# Recognition of ubiquitin-conjugating enzyme E2 C by an antibody Fv

The target is ubiquitin-conjugating enzyme E2 C (residues unprefixed): MASQNVDPLAQDESSKSGDEQRRVDTGRHSVTKRLQQELMTLMMGGEKGISAFPDGDNLFRWIGTIQGPVGTVYENLTYRLRLEFPSTYPYEGPQVRFETPCFHPNVDVQGNICLDILKEKWTALLDVRTVLISIQSLLAEPNVSSPLNGYAAEIWSNQELYKKVLLDKYEKYAKDVKS

The starting Fv (heavy chain H:, light chain L:, each numbered sequentially): VH: QVQLQQSGPGLVKPSGTLSLTCAVSGAPITNYDYFSWVRQSPGRGLEWIGGIRLGGSPNYSPSLKSRVTMSVDQPKNQFSLHLTSVTAADTAVYYCARLDLGNLYWGQGTLVTVSS VL: DIQLTQSPSSLSVSVGDRVTITCRASQAIDRSFAWYQQKPGKAPKLLLYAASFRPSGVPSRFSGSGSGTDFTLTISSLQPEDFATYYCQHFYEGAFFGGGTKVEIK

This is the structural model for those sequences.
């Protein structure tokens, strides 16, 4: 097995009996260990309102779930997201998109998200948990000054109209998504 | 090699407080560590109690939230569990766990009996 | 709360047998799901995560699958060291375990 190009499942055995100390960062082995740490933290962390797990046998592609924040128009709505991790993670952040259509000023129709920590403010100190919590917070507090969805930004100040439009779109598209 | 050593009383009176400590050896506690407590009884199996990160707010099981406190003592390299107002239903083997760099480390387990 | 129901609660089997354990969630949890192995007097050991992934050090005879609410752990050819209790766990909302399945020697 090449030392730098192992699949995620095989690489979590990279130091079966030969690793004399805990590994902090050894290149691609470090990326796999980082993602395994984040998964195990979610498994035993008891997070409410968010969840995440690898999609199939690919540790570099995850499915995330966000519950809409209580006290907002998103309350009781659930959103499914896709996260794709580059081989340079955590030095470069994941690509994150909504799979469940999300009507929001900072989300476009393809599910792309305008959020600074996903772009120029990404740092290696951020992780999957922090990303999902940040997106959850964005649902409650949009940036209406530079929107990806102009109509959502336009009507945000009228929360009754916003909620009606949101729920109509959520129920139509979420019920049609199989899935 | 990282090891977790549990300590605390094995017998607690009803209405009292269950207090357990988990000492970490072999590596210092860092901001990347996550700590958890799990308990196990013959009738209920495994039950997650809570999790905590150094300097972070804890997450607790909803059924125990009103009675549980967890903390991390970085200078002493240990983390702790406190469960108040205990009843016979809290009798169990308690395990501490540390999640570090993709590894899950467990303590040896402590049987705590709640009995008058 | 999302309930996990394991079946059977116990099995009597022989070395070499194919063992199948099921775990059913009270609602869909995608693949926010793991299996643990526990031997007497020992802490649980992570066996499979995300329903089917084996961490380093877990033999290939252990496999997992799941769809919707139903998840299965399979041991293709039971070895003497596999006599243990097996627990499922979800982490969809919180962290909750199933009741366990004890695998005993016949």
């Amino acid at each position: 097995m090449a030392s730098q190009n192992v699949d995620p499942l095989a690489q979590d055995e990279s130091s079966k009996s030969g690793d004399e100390q805990r590994r902090v960062d050894t290149g691609r082995h470090s990326v796999t260990k980082r993602l395994q740490q984040e998964l195990m933290t979610l498994m035993m962390g008891g997070e409410k309102g968010i969840s995440a797990f690898p999609d199939g046998d690919n540790l570099f592609r995850w499915i995330g779930t966000i519950q809409g924040p209580v006290g907002t128009v998103y309350e009781n709505l659930t959103y499914r997201l896709r996260l794709e991790f580059p081989s340079t993670y955590p030095y470069e952040g994941p690509q994150v998109r909504f799979e469940t259509p999300c009507f929001h000023p900072n989300v476009d129709v393809q599910g792309n998200i305008c959020l600074d920590i996903l772009k120029e403010k990404w740092t290696a100190l951020l992780d999957v948990r922090t990303v999902l919590i940040s997106i959850q917070s964005l649902l409650a507090e949009p940036n209406v000054s530079s929107p990806l969805n102009g109509y959502a930004a336009e009507i945000w100040s009228n929360q009754e109209l916003y909620k009606k439009v949101l729920l109509d779109k959520y129920e139509k598209y979420a019920k049609d998504v199989k899935s | 090699q990282v090891q977790l050593q549990q300590s605390g009383p094995g017998l607690v009176k009803p209405s009292g407080t269950l207090s357990l400590t988990c000492a970490v050896s072999g590596a210092p506690i860092t901001n990347y560590d996550y700590f958890s407590w799990v308990r196990q009884s013959p009738g209920r199996g495994l039950e997650w109690i809570g999790g905590i990160r150094l300097g972070g707010s804890p997450n607790y099981s909803p059924s125990l939230k009103s009675r549980v406190t967890m903390s991390v003592d970085q200078p002493k390299n240990q983390f702790s569990l406190h469960l108040t107002s205990v009843t016979a239903a809290d009798t169990a083997v308690y395990y501490c766990a540390r999640l570090d760099l993709g590894n899950l480390y467990w303590g040896q387990g402590t049987l705590v009996t709640v009995s008058s | 709360d999302i309930q996990l129901t394991q079946s059977p609660s116990s099995l009597s089997v022989s070395v070499g047998d194919r063992v199948t354990i099921t775990c059913r969630a009270s609602q869909a949890i995608d693949r926010s799901f793991a299996w643990y192995q526990q031997k007497p007097g020992k802490a649980p050991k992570l066996l499979l995560y995300a329903a089917s992934f084996r961490p380093s050090g877990v033999p290939s005879r252990f496999s997992g699958s799941g769809s919707g609410t139903d998840f299965t752990l399979t041991i293709s050819s039971l070895q003497p060291e596999d006599f243990a209790t097996y627990y499922c766990q979800h982490f969809y909302e919180g962290a909750f375990f199933g009741g366990g399945t004890k695998v005993e020697i016949k």

Every structure and effect on binding described here is a computed estimate, presumably reasonable, but not a measurement.

(1) Changing G to E at position H:56, R to K at L:31 and F to Y at L:53 probably improves binding over the starting design. The glycine has no steady contact, whereas H:E56 forms a salt bridge with R129. L:K31 lies against F53, as the arginine does. L:Y53 gives up P54, stays against G56 and D57, and adds a hydrogen bond to the G56 backbone. The pose shifts, bringing H:Y32 onto L125 and L:E93 onto K48. The new polar bonds are plausible causes, though no change is isolated. This mutant becomes the template.

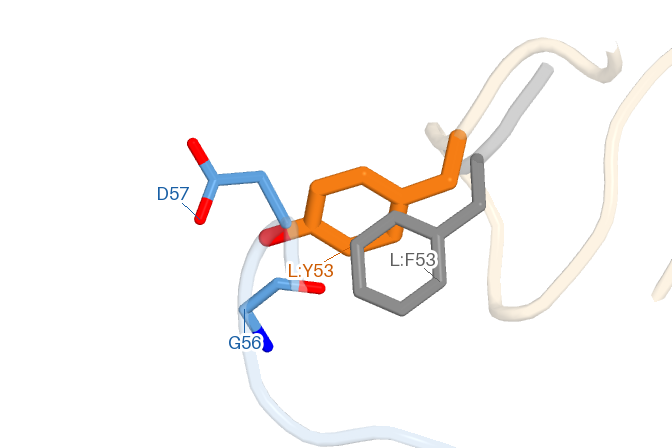
F to Y at L:53 beside G56 and D57, with the old binder laid onto the new pose, the old side chain gray, the new one orange and target residues blue. Here and below, any dashes link polar atoms that lie close in one sampled model; some don't hold up in repeat predictions, and the text doesn't count them.

(2) Our model estimates that Y to N at position H:32, with Y back to F at L:53, leaves binding about the same. H:N32 loses the tyrosine's packing against L125 and only grazes Q37. L:F53 still rests on G56 and D57, without the hydrogen bond. Unless the changes offset each other, neither lost contact seems to matter much. The template is kept.

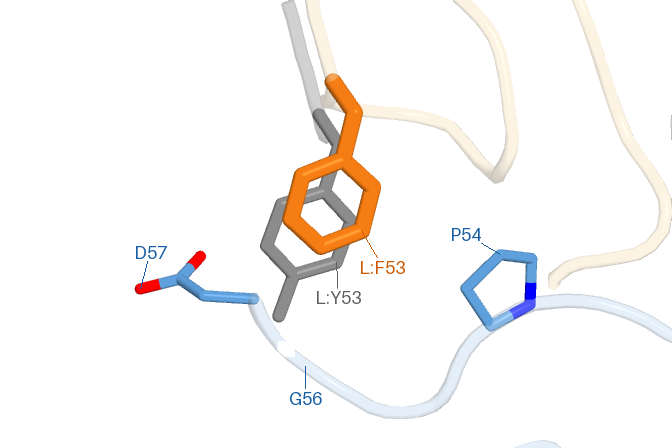
Y to F at L:53, with P54, G56 and D57.

(3) For D to L at position H:100, Y to V at L:49 and A to V at L:50, the predicted effect on binding is unfavorable. The Fv adopts a different pose. L:49 trades L39 and P54 for M40 and M43, L:50 moves from F53 to L39 and M43, and H:100 loses its faint contact with Q37. Both valines find hydrophobic partners, but these apparently do not make up for the former arrangement. The changes are dropped.

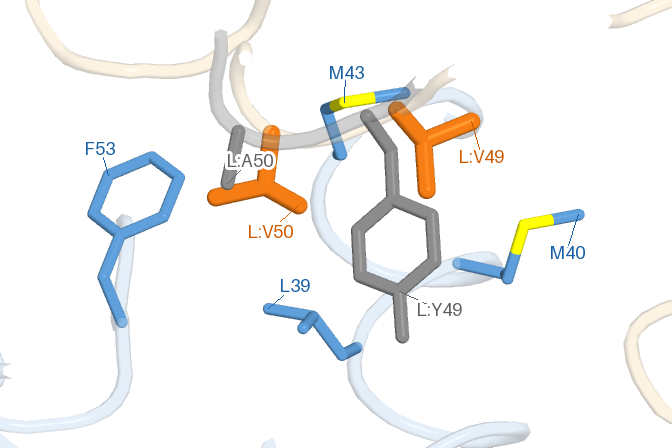
Y to V at L:49 and A to V at L:50 near L39, M40, M43 and F53, with the old binder laid onto the new pose.

(4) After Y to L at position H:32, Y to W at H:105 and Y to I at L:92, computed affinity stands below that of the template. H:L32 preserves the contact with L125, and neither residue at H:105 engages the target steadily. L:I92, however, loses the tyrosine's packing against T65 and merely brushes S51. In the shifted pose L:E93 gains a hydrogen bond to the G49 backbone, but those from L:S32 to S51 and L:G94 to E47 disappear. Disturbed light-chain loops may explain the decline, and the template stays.

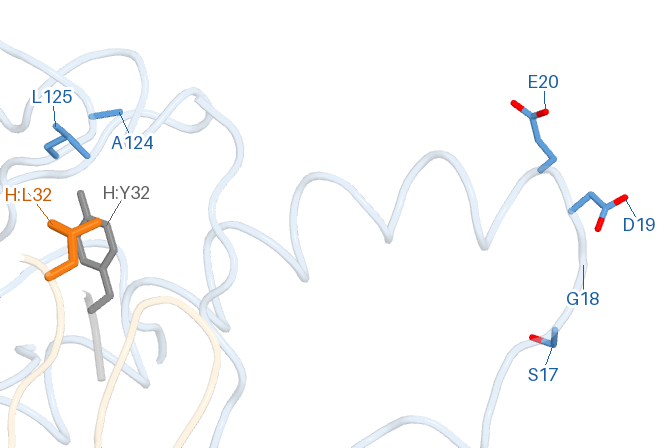
Y to L at H:32, with S17 to E20, A124 and L125.

(5) Changing S to G at position H:36 and G to A at L:94 probably impairs binding severely. H:36 loses a slight contact with M44, and L:94 loses its backbone-to-backbone hydrogen bond with E47. As the pose shifts, H:Y34 no longer bonds to the G45 backbone and H:W48 leaves G46. Glycine permits close approaches and backbone angles that other residues resist, so even a methyl group at L:94 may be too much, although H:36 could share responsibility. Neither change is kept.

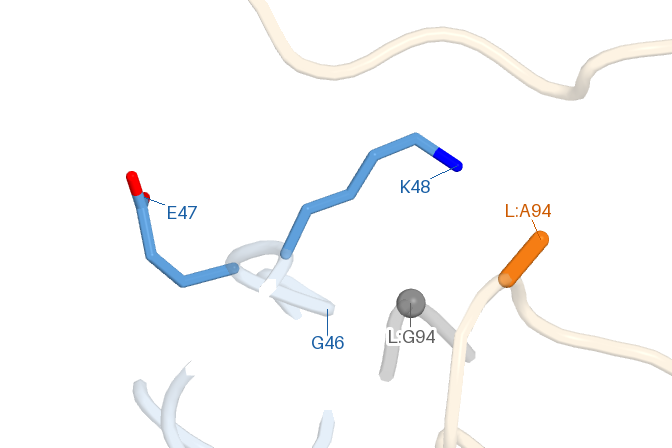
G to A at L:94, with G46, E47 and K48.

(6) Our model estimates that G to Y at position H:102, Y to N at H:105 and F to M at L:91 diminish binding. The ring of L:F91 spans L39, L42 and M43, whereas methionine reaches only M43. H:Y102 exchanges a backbone hydrogen bond to Q37 for packing against target residue L9, and H:105 still has no steady partner. The pose shifts and H:N59 lets go of G45 and G46. A poorer fit to the target helix is a likely cost. The template is unchanged.

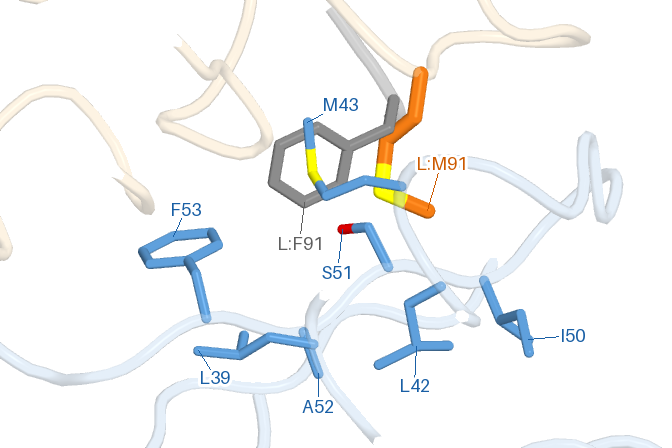
F to M at L:91, with L39, L42, M43 and I50 to F53.

(7) For G to S at position H:51, L to N at H:104 and G to E at L:94, the modelled effect is strongly unfavorable. H:51 loses marginal contacts with M44 and G45, as does H:104 with M40. L:94 again loses its backbone bond to E47, and the shifted pose breaks the bonds from H:Y34 to G45 and H:W48 to M44. The resemblance to mutant 5 suggests a need for glycine at L:94, though neither mutant tests it alone. These changes are discarded.

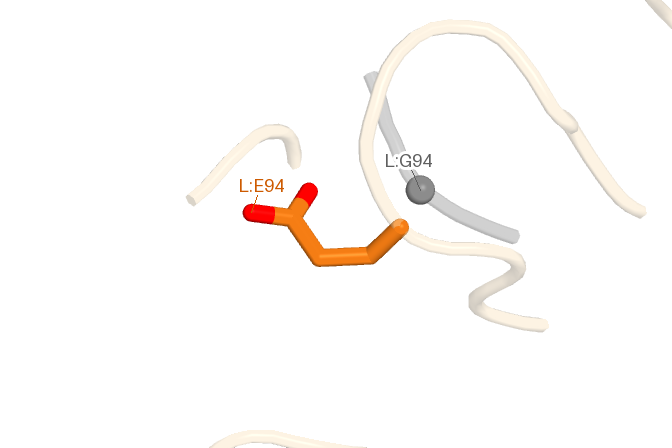
G to E at L:94, with the old binder laid onto the new pose and no target residue near enough to draw.

(8) After Y to R at position H:32, A to I at L:50 and A to S at L:95, predicted affinity falls below the template's. H:R32 bonds to Q37 through its backbone, but leaves L125 and puts a positive charge near R34. L:I50 adds L39 to its contact with F53, while L:S95 remains peripheral. The pose shifts, costing the hydrogen bonds from H:Y34 to G45 and L:S32 to S51. Charge repulsion may contribute, as may extra bulk at L:50, which mutant 3 also has. The template stays.

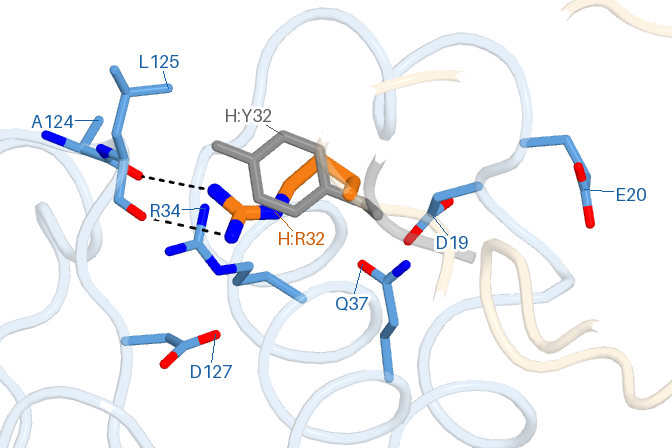
Y to R at H:32, with target residues including R34, Q37, L125 and D127.

(9) Changing E to R at position H:56 and Y to R at H:105 probably impairs binding. The salt bridge to R129 vanishes, and H:R56 only skims L125 and T130. The pose shifts, separating L:E93 from K48 and L:G94 from E47. Since H:105 has no steady contact before or after, the charge reversal at H:56 is the likelier cause. The template keeps both its residues.

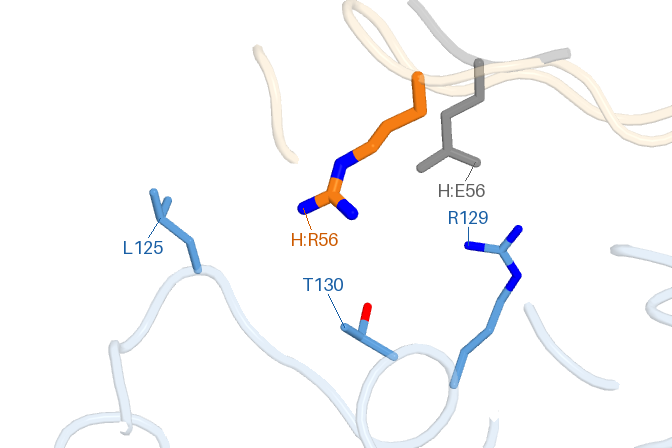
E to R at H:56, with L125, R129 and T130.

(10) Our model estimates that N to R at position H:59, with G to Y at H:102, weakens binding. H:N59 bonds to the G45 backbone and lies against G46. The longer arginine instead forms a salt bridge with E47, but also presses against the like-charged R129. H:Y102 again forfeits the backbone bond to Q37, this time resting on K33. The new salt bridge seems insufficient to repay the repulsion and lost bonds, and neither change is retained.

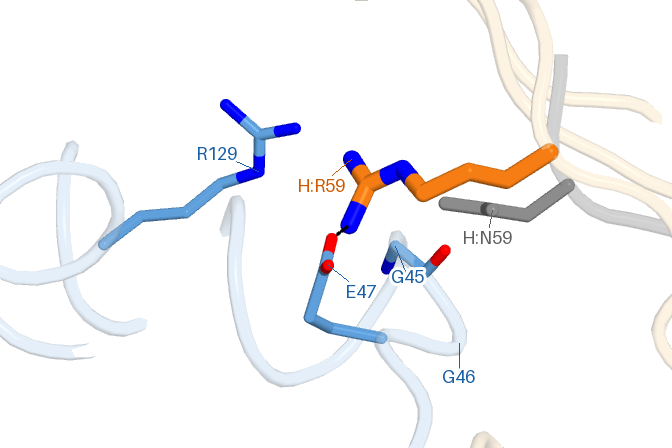
N to R at H:59, with G45, G46, E47 and R129.

(11) For S to A at position L:32 and E to D at L:93, the predicted effect is favorable. L:32 exchanges a hydrogen bond to S51 for nonpolar contact with F53. L:D93 still lies against K48, and now adds a salt bridge to it and a hydrogen bond to the G49 backbone. The shorter acid appears to place its carboxylate better, while alanine suits an aromatic neighbor; either or both may account for the gain. H:Y32 loses L125, again suggesting that this contact is dispensable. This mutant becomes the template.

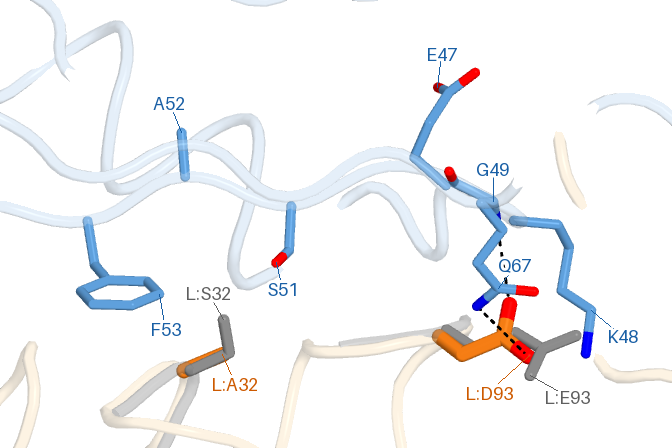
E to D at L:93 and S to A at L:32, with target residues including K48, G49, S51 and F53.

(12) After N to Y at position H:59, D to T at H:100 and Y to I at H:105, expected affinity stands below that of the new template. H:Y59 replaces hydrogen bonds to G45 and E47 with bonds to the G46 and K48 backbones. H:T100 loses the backbone bond that aspartate makes to Q37 in this template, and H:105 remains without a steady contact. H:Y34 also loses its bond to G45, and L:F91 leaves L42. These losses apparently outweigh the tyrosine's new contacts, and the template is kept.

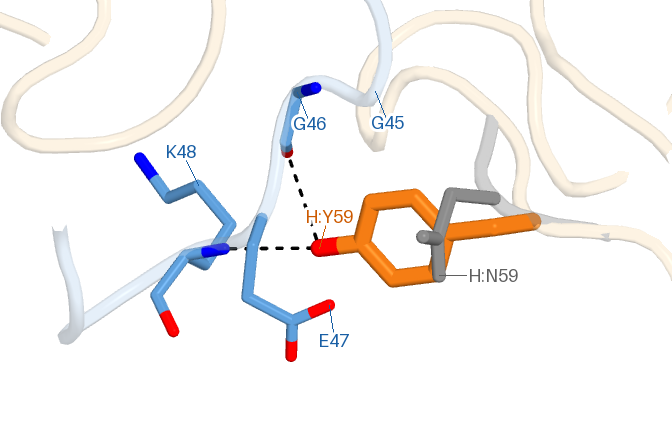
N to Y at H:59 beside G45 to K48, with the old binder laid onto the new pose.

(13) Changing D to S at both positions H:100 and L:30 probably makes little difference to binding. Although the pose shifts, H:S100 preserves the backbone bond to Q37, which needs no carboxylate. L:S30 stays against F53 but loses the salt bridge to R80. That bridge seems to add little, as can happen when water competes for surface charges. The template stays.

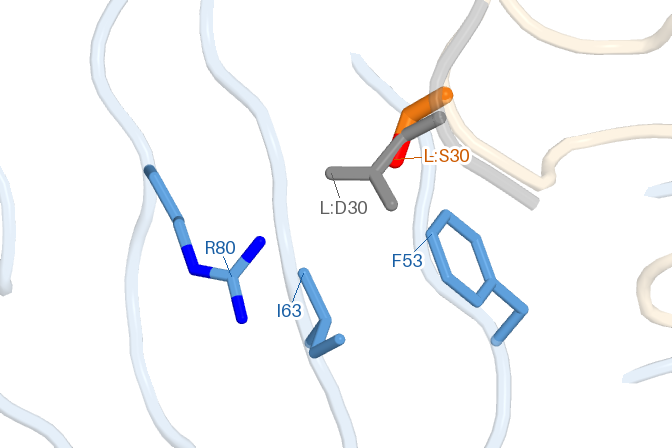
D to S at L:30, with F53, I63 and R80.

(14) Our model estimates that L to Y at position H:101 and Y to P at L:92 greatly diminish binding. H:Y101 gains hydrogen bonds to R34 and D127, but leaves D7 and lies against Q37 without its former backbone bond. L:P92 loses T65, and proline may also distort the loop carrying L:D93 and L:G94. The shifted pose breaks the bonds from H:Y34 to G45 and H:D100 to Q37, along with the R80 salt bridge. Either change could be responsible, and neither is kept.

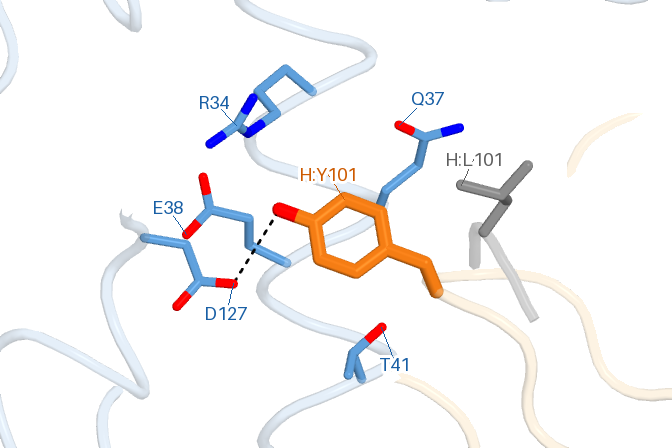
L to Y at H:101 near R34, Q37, E38, T41 and D127, with the old binder laid onto the new pose.

The best design is mutant 11, which carries H:E56, L:K31, L:A32, L:Y53 and L:D93 and is predicted, with a confidently modelled interface, to bind far better than the starting Fv: VH: QVQLQQSGPGLVKPSGTLSLTCAVSGAPITNYDYFSWVRQSPGRGLEWIGGIRLGESPNYSPSLKSRVTMSVDQPKNQFSLHLTSVTAADTAVYYCARLDLGNLYWGQGTLVTVSS VL: DIQLTQSPSSLSVSVGDRVTITCRASQAIDKAFAWYQQKPGKAPKLLLYAASYRPSGVPSRFSGSGSGTDFTLTISSLQPEDFATYYCQHFYDGAFFGGGTKVEIK

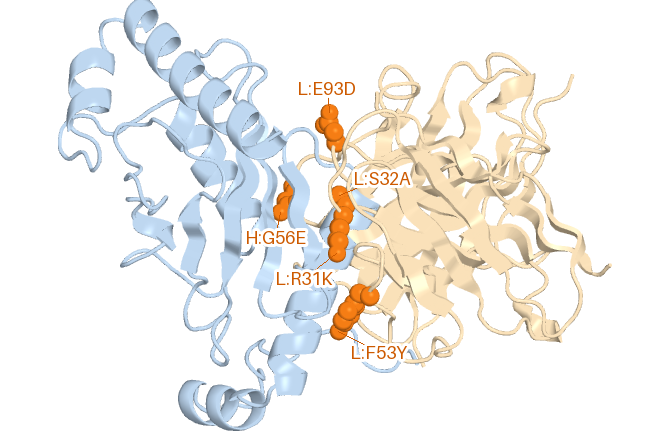
The final complex, with the target pale blue, the binder pale orange and side chains that differ from the start as orange spheres.

The predictions favor a binder that covers the target's hydrophobic patch, with aromatic L:F91 against L39, L42, M43 and F53, L:Y49 against L39 and M43, and aliphatic H:L99 against M40 and M44. Small residues at L:32 and L:50 appear to suit its edge. Hydrogen bonds hold the adjoining target backbone from M43 to E47, through L:Q89, H:W48, H:Y34, H:N59 and a glycine at L:94, while the backbone of H:99 to H:102 engages Q37. Acids are favored opposite R129 and K48: glutamate at H:56 and aspartate at L:93.

Because every mutant combines changes, the cautions are inferences. The predictions disfavor replacing L:G94, removing the rings at L:49, L:91 or L:92, placing tyrosine at H:59, H:101 or H:102, and placing arginine at H:32, H:56 or H:59, near the target's own arginines. The L125 contact and the R80 salt bridge seem expendable, whereas new side-chain contacts seldom appear to repay disrupting the hydrogen bonds around Q37 and G45 to E47.